# Shaping a Minibinder to an Alpha/Beta Hydrolase

The target is an alpha/beta hydrolase fold-3 domain-containing protein from Bradymonadales, or possibly one domain of it: MASDTSATRTPHRWMRRLQGRVMPVELERRLADVAIRSAFAGLDTLGLIDIDLGRTRYPVKIQRDLRYGDREHSGRADFYRPDGQRPRAIILYIHGGGFRIGSKDSHWPMPWILARHGYAVLAIDYRLAPEHPYPAAVEDARAARVWMSAQAPELGIENLPWVVAGESSGANVALALGLAHLVASDEPWARGLSENYAAPRAIIPTCGYLQVSNPRRFEHRRRLPAFVTDRLYEASEAYLRTRDPESCPLVDPLVVLEQLERLDAELPAFFTAVGTADPLLDDTRRLERAANRLGARICAHYFTGEFHSFHAFPWRPASRTYWQKLLGFLDAICPPEGGRRPDQRSSSPCASSRGGSTSTNSKRSPAKLRKVTT

The starting design is a minibinder of 64 residues: MSIEDSENLTEEQLIKHFPKEYKKFKKDTSKLKKVLVESGRLSEEQWEVLYKSLYKMFKDAQSF

Here is the predicted structure of the unmutated complex.
């Protein structure tokens, strides 16, 4: 649970019940923040997390525990930005953890790396399953998206393109939120997004669990240890509960993407990556095929032998390669002020994207959700 | 923030069920500690805070 104690303030009545735990927890968190910032500086100075092979780096400024919603529980976000520099884009970042665990605090490396290299990041906490099954997480992602737009002047992100990114289960939520801006949906949490809010410039689902239903499908192509598949089933059961995916199709955003018809829509660019030892490998392959079928720009990277979420450990060579490719992709689609967004996929930074070849179709209209014609 | 024993996965389970991943993580973080602490960039106390954060991320990653 992303408890309100993570807000590092003392407004909650539970603090009094815990008798002094507020001050030790708050002090401990402040000491952790100092130590983590010192570690970032040390790792950066030693080049262990610096992926700048010719890239400019910025000091990172963080505003913690901003409140983006007024639900009975308060959603919290940390806002990362390059200090002293207008960000090139704003990235709404959604952490993984099987829909059941994790937090903006535990997943700090990804927002930090992005901000170090010129991108603003809003990293959110969201309600977790099984206490809060679907659609709680996407409702919170929507609330953060709407709040981000309303707060753009105060955050210094007015007129920036926005990007939605996440890993693992967070990649599912990111893809669902992104698609909700592209297609009209009857699901209450998604209603109105495609009409009233700009679509993302890009969707970045890393090592994603992009269809949560029917998790046994991962065993059809590969033998997986029972303990691993049990974790996949546990995530699916906690998030989906008794819901029928046909009544809430955005719980399986990959399936929605696979069913879209080709439209005269301006589609976001996609960046995705996965290790070949990752149990979730096939969902990334499916994403690449679906994006290519629609003629969307997609950069898909497969890292031989790498495990789930390898990118989170930037001292590893494969992780450094991941970050170089992701930052290169972002630079290409979010050019500096005065630059022009590329209109054609022919300028893709993706050398290996021909497995599901990008269509040469130039699309400028928002995609609409349509029944797949048989 | 106290994250160690509130997790679903124990170290025994990580060793048993994710042995390659666990071994890589321990090897990498041991090397990282040596570099950061011996250079004087981090105290032992600061390293411990960092390590707990990295370990929690590693554990969480095994839950998808």
């Amino acid at each position: 649970m992303a408890s309100d104690t993570s807000a590092t303030r003392t407004p909650h009545r539970w603090m009094r019940r815990l008798q002094g735990r507020v001050m030790p927890v708050e002090l401990e968190r402040r000491l952790a923040d100092v130590a983590i910032r010192s570690a970032f500086a040390g790792l950066d100075t030693l080049g262990l997390i610096d992926i700048d092979l010719g890239r400019t780096r910025y000091p990172v400024k963080i505003q913690r525990d901003l409140r983006y919603g007024d639900r009975e529980h308060s959603g919290r976000a940390d806002f990362y930005r390059p200090d002293g520099q207008r960000p090139r884009a704003i990235i709404l970042y959604i952490h993984g953890g099987g829909f059941r665990i994790g937090s903006k605090d535990s997943h700090w490396p990804m927002p930090w790396i992005l901000a170090r290299h010129g991108y603003a990041v809003l990293a959110i906490d969201y309600r977790l399953a099984p206490e809060h099954p679907y659609p709680a997480a996407v409702e919170d992602a929507r609330a953060a998206r709407v709040w981000m737009s309303a707060q753009a002047p105060e955050l210094g992100i007015e007129n920036l393109p926005w990007v939605v990114a996440g890993e693992s289960s967070g990649a599912n939520v990111a893809l669902a939120l992104g698609l909700a801006h592209l297609v009209a949906s009857d699901e209450p949490w998604a209603r109105g997004l495609s009409e009233n809010y700009a679509a993302p410039r890009a969707i970045i689902p890393t090592c994603g669990y992009l269809q949560v239903s029917n998790p046994r499908r991962f065993e059809h192509r590969r033998r997986l240890p029972a303990f691993v598949t049990d974790r996949l089933y546990e995530a699916s059961e906690a998030y989906l509960r008794t819901r029928d995916p046909e009544s809430c199709p955005l719980v399986d955003p990959l399936v929605v993407l696979e069913q879209l018809e080709r439209l005269d829509a301006e589609l976001p660019a996609f960046f995705t990556a996965v290790g070949t030892a990752d149990p979730l490998l096939d969902d990334t392959r499916r994403l690449e095929r679906a994006a290519n079928r629609l003629g969307a720009r997609i950069c898909a990277h497969y890292f031989t032998g790498e495990f789930h979420s390898f990118h989170a450990f930037p001292w590893r060579p494969a992780s450094r390669t991941y970050w170089q490719k992701l930052l290169g992709f972002l630079d290409a689609i979010c050019p500096p002020e005065g630059g022009r967004r590329p209109d054609q996929r022919s300028s893709s930074p993706c050398a290996s994207s021909r497995g599901g070849s990008t269509s040469t179709n130039s699309k400028r209209s928002p995609a609409k959700l349509r029944k797949v014609t048989t | 923030m106290s994250i160690e024993d509130s997790e679903n996965l124990t170290e025994e389970q990580l060793i048993k069920h994710f042995p390659k991943e666990y071994k890589k993580f321990k090897k990498d973080t041991s090397k990282l500690k040596k570099v950061l602490v011996e250079s004087g960039r981090l105290s032992e106390e600061q390293w411990e805070v960092l390590y707990k954060s990295l370990y929690k991320m590693f554990k969480d990653a095994q839950s998808f």

The site includes a largely nonpolar helical face around target Ala39, a patch around Trp108, a loop bearing Phe313, Trp315 and Arg316, and a region lined by Arg231, Leu232, Pro279 and His308. All structures and binding changes described here are computed predictions, not measurements. Each variant is made from, and compared with, the best design so far, called the template.

## Helices 2 and 3 and the C-terminus

The first variant is Leu32→Ala + Arg41→Ile + Asp60→Arg. In the template, Leu32 touches target Leu43 and Trp315, Arg41 touches target Gly42 and Thr45, and Asp60 touches target Ile101. This variant is predicted to bind much more weakly and is discarded. It has no reliable placement on the target. Lost packing or the reversed charge could be responsible, but the substitutions cannot be judged separately.

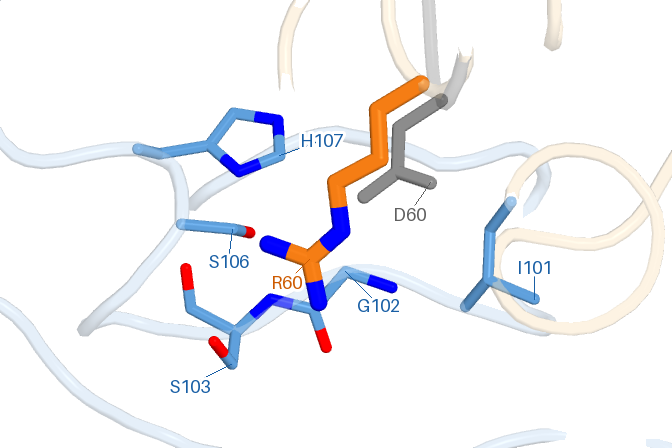
Asp60→Arg is overlaid on the template's pose near target Ile101, Ser106 and His107, with the old side chain gray, the new one orange and target residues blue. Throughout, dashed lines are the polar contacts of just the one model drawn; a bond that most other predictions lack is treated as absent in the text.

In Val35→Leu + Phe58→Met + Phe64→Gln, the first two original residues meet target Leu46 and Phe313, respectively. The terminal Phe64 nestles among target residues including Leu232, Pro279 and His308, while its backbone hydrogen-bonds to target Gly98, Ser168 and Ser169. These substitutions are expected to leave a far weaker binder. With no dependable bound structure, the cause remains open.

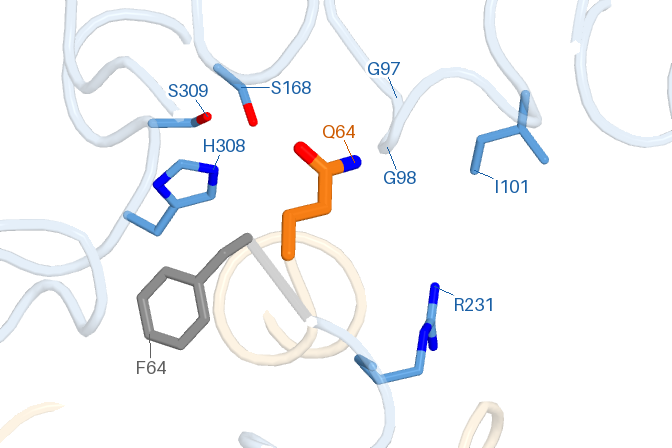
Phe64→Gln is shown with target Gly98, Ser168, Arg231 and His308.

Met57→Trp enlarges a helix 3 residue that rests on target Pro109, Ala312 and Phe313. Carrying it, the binder is predicted to attach less firmly. The tryptophan reaches target His107 and Met110 but leaves Pro109, suggesting that its rigid ring fits less well than a smaller aliphatic chain.

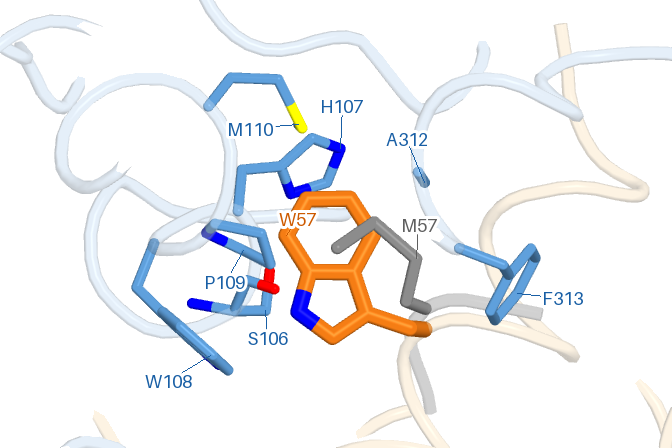
Met57→Trp is shown with target His107, Pro109, Met110 and Phe313.

Phe25→Leu + Leu32→Asn + Phe58→Ile replaces two rings lying against target Phe313 and the leucine beside target Leu43 and Trp315. Modelled binding is much weaker than the template's, and the binder's position is uncertain. The combination plausibly thins a hydrophobic cluster, though no single substitution can be blamed.

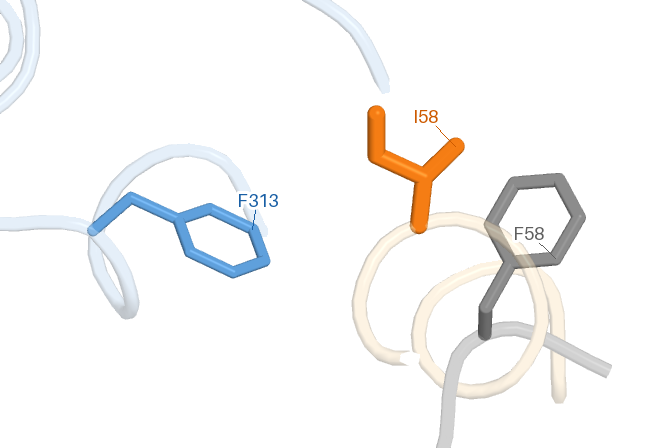
Phe58→Ile is shown beside target Phe313.

## Along the target loop from Phe307 to Arg316

Glu21→Ala shortens a helix 2 side chain that touches target Phe307. The substitution is predicted to leave an about equally good binder, and the template is unchanged. Alanine makes no lasting target contact, so the original contact probably contributes little.

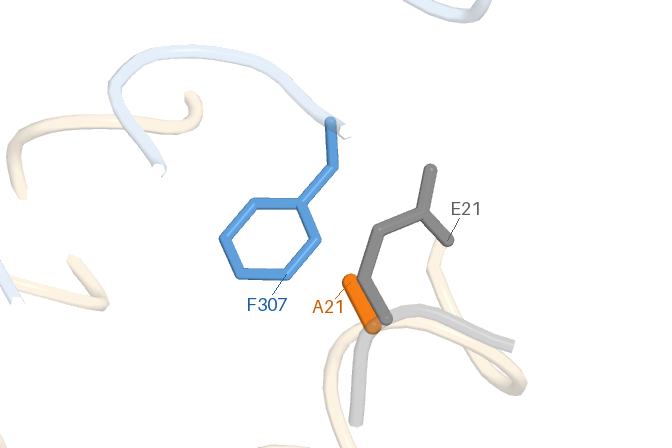
Glu21→Ala is shown beside target Phe307.

Ala61→Ile adds bulk in helix 3, where alanine only grazes target His308 and Ser309. With it, the binder is expected to attach more firmly, and this variant becomes the template. Ile61 fits against target Ser309 and Phe313. Binder Asp60 also gains a hydrogen bond to target Ser106 and contact with His107, while binder Ser63 gains a backbone hydrogen bond with target Gly98. The branched side chain probably fills a gap and steadies the end of the helix.

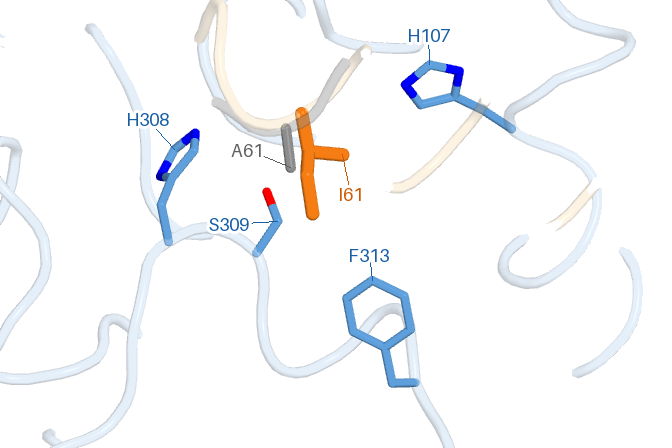
Ala61→Ile is shown with target His308, Ser309 and Phe313.

Phe64→His changes the terminal ring held among target Val228, Arg231, Leu232, Pro279, Leu280 and His308. This variant is predicted to bind much more weakly, and no trustworthy pose emerges. Histidine has the same backbone hydrogen-bonding groups, so the likely problem is its smaller, more polar ring in largely hydrophobic surroundings.

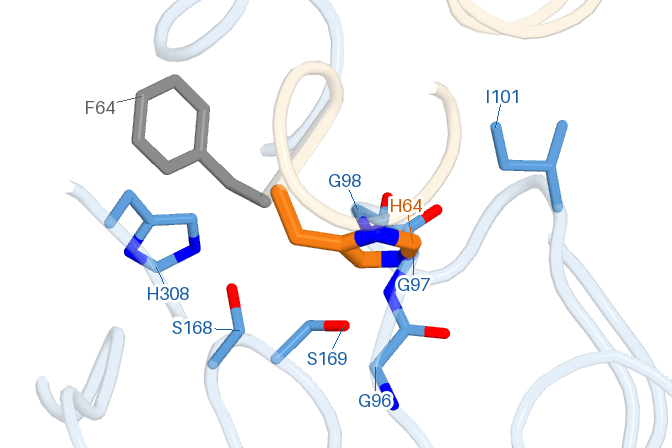
Phe64→His is overlaid on the template's pose near target Gly98, Ser168, Ser169 and His308.

Asp28→Arg replaces a helix 2 residue that hydrogen-bonds to target Trp315 and forms a salt bridge with target Arg316. Swapping in arginine is expected to leave a far weaker binder. Arg28 still leans on the tryptophan, but both polar interactions disappear and its positive charge sits near target Arg316. Attraction has probably become repulsion.

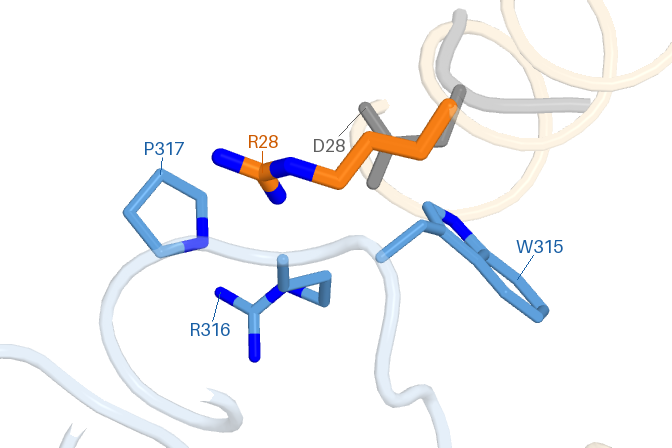
Asp28→Arg is shown with target Trp315 and Arg316.

Phe58→His alters the helix 3 ring that lies against target Phe313. Carrying it, the binder is predicted to attach much less firmly. It adopts a different pose, with His58 touching target Phe307 and Phe313. A nonpolar ring here may help hold the original arrangement, and reaching another target residue need not improve an interface.

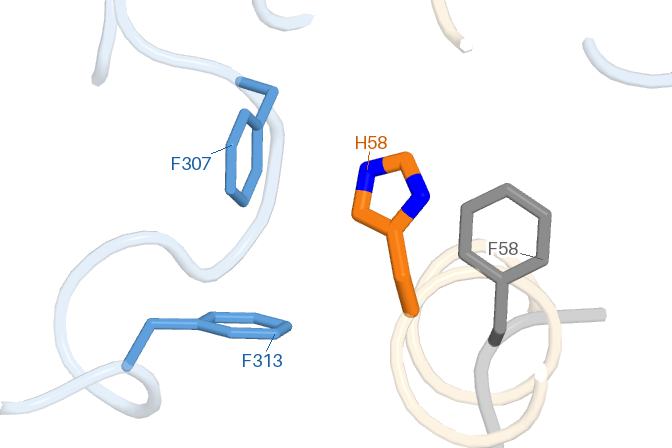
Phe58→His is shown with target Phe307 and Phe313.

## The binder's connecting loop and the contact at target Ser106

Leu42→Glu puts a charge in the loop between helices 2 and 3, where leucine covers target Ser38 and Ala39. This variant is computed to bind more weakly than the template. Glu42 hydrogen-bonds to target Ser38 but loses Ala39, while binder Val35 gains contact with target Leu46. The new bond probably fails to repay the lost nonpolar packing and the cost of stripping water from a carboxylate.

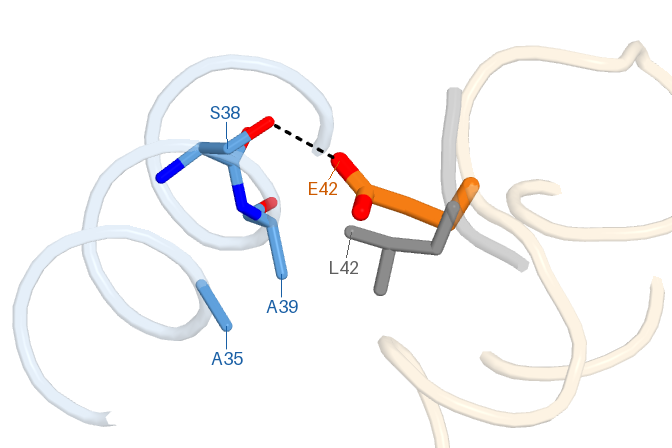
Leu42→Glu is shown with target Ala35, Ser38 and Ala39.

Lys56→Arg exchanges positive side chains at a helix 3 position touching target Ser106. The exchange is expected to leave a binder of about equal strength and is not retained. Arginine makes the same contact, apparently gaining nothing from its broader charged group.

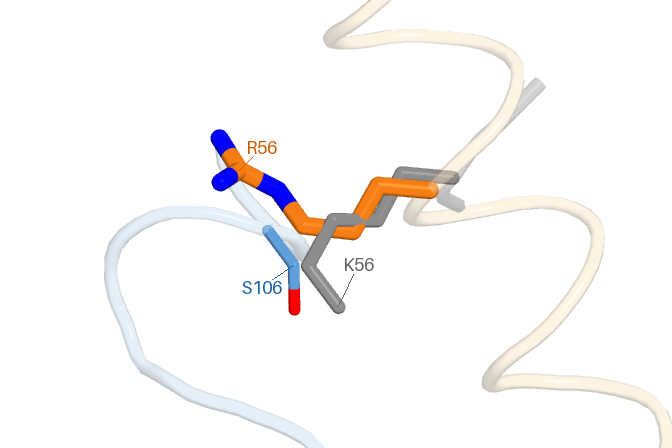
Lys56→Arg is shown beside target Ser106.

Arg41→His changes a loop residue that, in the current template, rests only on target Gly42. With histidine, the binder is predicted to attach more firmly, so His41 joins Ile61 in the template. The ring touches target Gly42, Thr45 and Leu46, although binder Asp28 loses its hydrogen bond to target Trp315. A compact, mostly neutral ring may suit this uncharged surface better than a long cation.

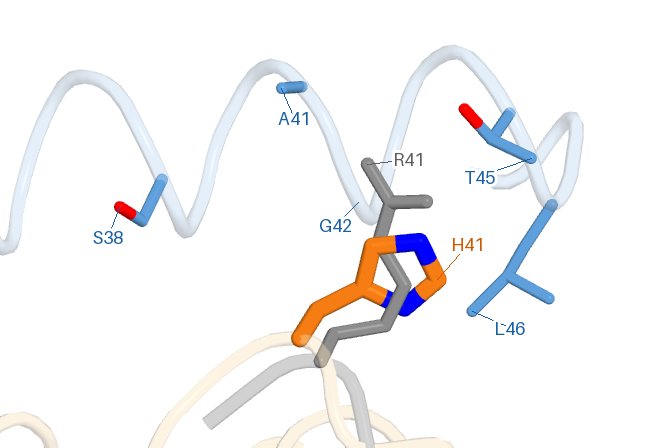
Arg41→His is shown with target Gly42, Thr45 and Leu46.

## The face of helix 3 and the flanking contacts

Leu54→Phe + Met57→Leu + Asp60→Glu changes successive turns of helix 3. Leu54 touches target Trp315, and Met57 touches target Ser106, Pro109, Ala312 and Phe313. Asp60 meets target Ile101 and His107 and hydrogen-bonds to Ser106. This variant is predicted to bind more strongly, and all three substitutions enter the template.

In a shifted pose, Phe54 spans target Ile36, Trp108, Pro109, Phe313, Pro314 and Trp315. Leu57 rests on target His107 and Pro109, and Glu60 hydrogen-bonds to target Ser106 and His107. Binder Thr29 and Leu50 gain contacts with target Trp315 and Ile36, respectively. Binder Ser63 leaves target Ile101 and now bonds to Arg231 through its backbone, while binder Phe64 loses its bond to target Gly98. Broader hydrophobic packing and glutamate's longer reach are plausible explanations, but neither is tested alone.

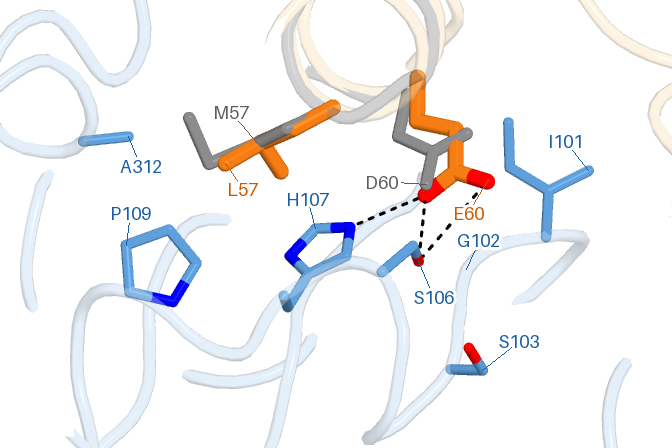
Met57→Leu + Asp60→Glu is shown with target Ile101, Ser106, His107 and Pro109.

Ser2→Asp + Asp28→Val + Ser63→Leu spans the chain. Ser2 has no persistent target contact, Asp28 again bonds to target Trp315 as well as Arg316, and Ser63 has its backbone bond to target Arg231. These substitutions are expected to leave a far weaker binder, which cannot be placed reliably. Loss of the salt bridge would agree with the result for Asp28→Arg, although the other changes may contribute.

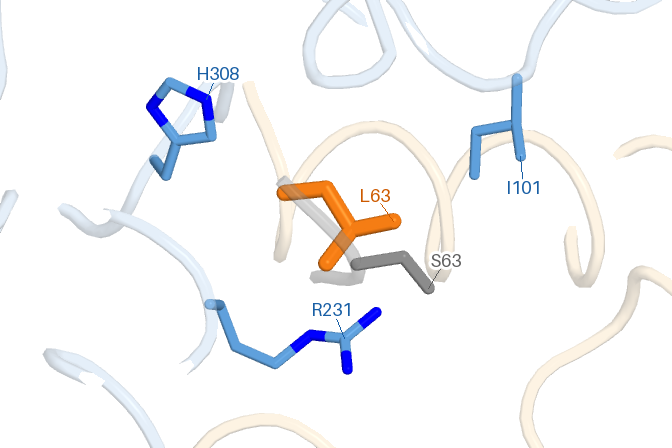
Ser63→Leu is overlaid on the template's pose near target Ile101, Arg231 and His308.

Phe58→Tyr adds a hydroxyl to the ring against target Phe313. Carrying it, the binder is predicted to attach much less firmly. No reliable structure shows why, but together with the histidine result, this suggests that the position tolerates polar groups poorly.

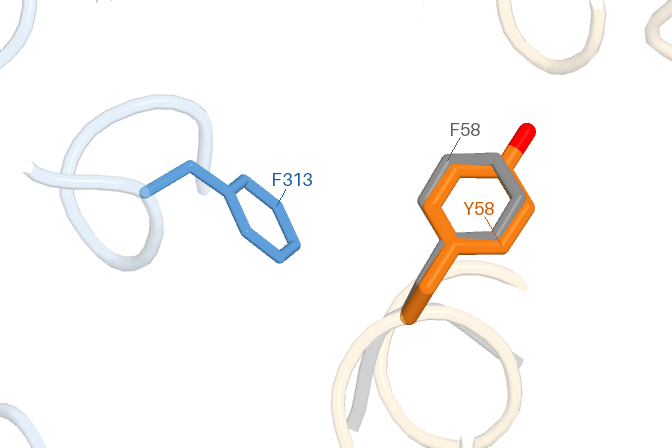
Phe58→Tyr is overlaid on the template's pose beside target Phe313.

Phe18→Lys + Glu21→Asp + Glu60→Phe alters separate patches. Phe18 covers target Phe227 and Val228, Glu21 touches target Phe307, and Glu60 lies on target Ile101 while bonding to Ser106 and His107. Predicted binding is much weaker than the template's, with no credible pose. Charge at a hydrophobic contact and the loss of glutamate's hydrogen bonds are both possible causes.

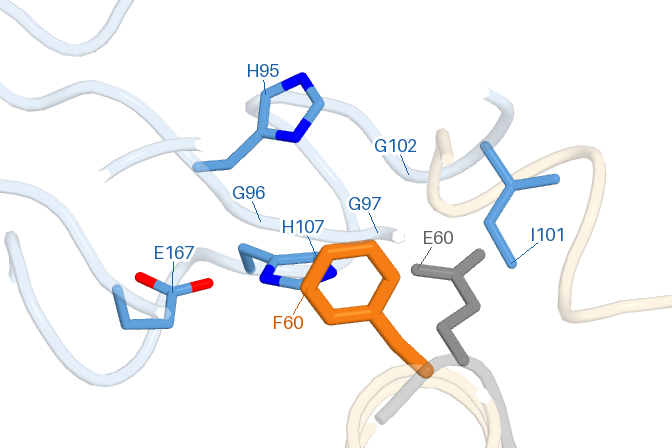
Glu60→Phe is overlaid on the template's pose near target Ile101, Gly102 and His107.

## The whole interface

The best design carries Arg41→His + Leu54→Phe + Met57→Leu + Asp60→Glu + Ala61→Ile. Its interface is modelled with confidence, and it is predicted to bind much more strongly than the starting design.

Its sequence is: MSIEDSENLTEEQLIKHFPKEYKKFKKDTSKLKKVLVESGHLSEEQWEVLYKSFYKLFKEIQSF

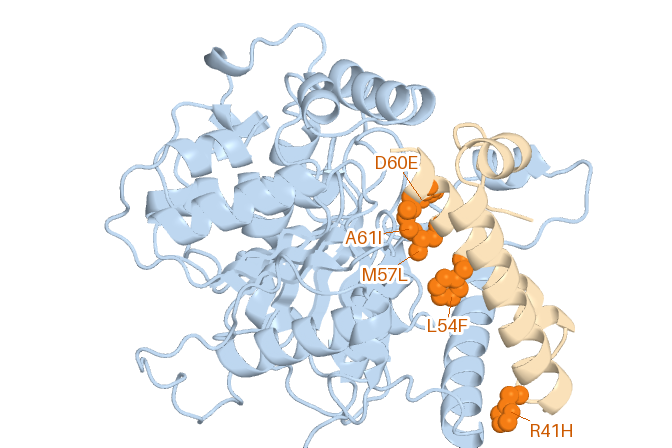
The final complex shows the target in pale blue and the binder in pale orange, with side chains that differ from the start as orange spheres.

The predictions favor a hydrophobic face on helix 3 and its tail: phenylalanine at binder position 58 against target Phe313, isoleucine at 61 beside it, and phenylalanine at 64 against target Leu232, Pro279 and His308. They also favor binder Phe54, Leu57 and Glu60 as a set, joining nonpolar packing to hydrogen bonds with target Ser106 and His107. Around this face, the preferred binder residues are aspartate at 28 opposite target Arg316, histidine at 41 and leucine at 42. Positions 21 and 56 appear more forgiving, accepting alanine and arginine, respectively.

The substitutions to avoid, by these predictions, are polar rings at binder positions 58 and 64, tryptophan at 57, a positive charge at 28 and a negative charge at 42.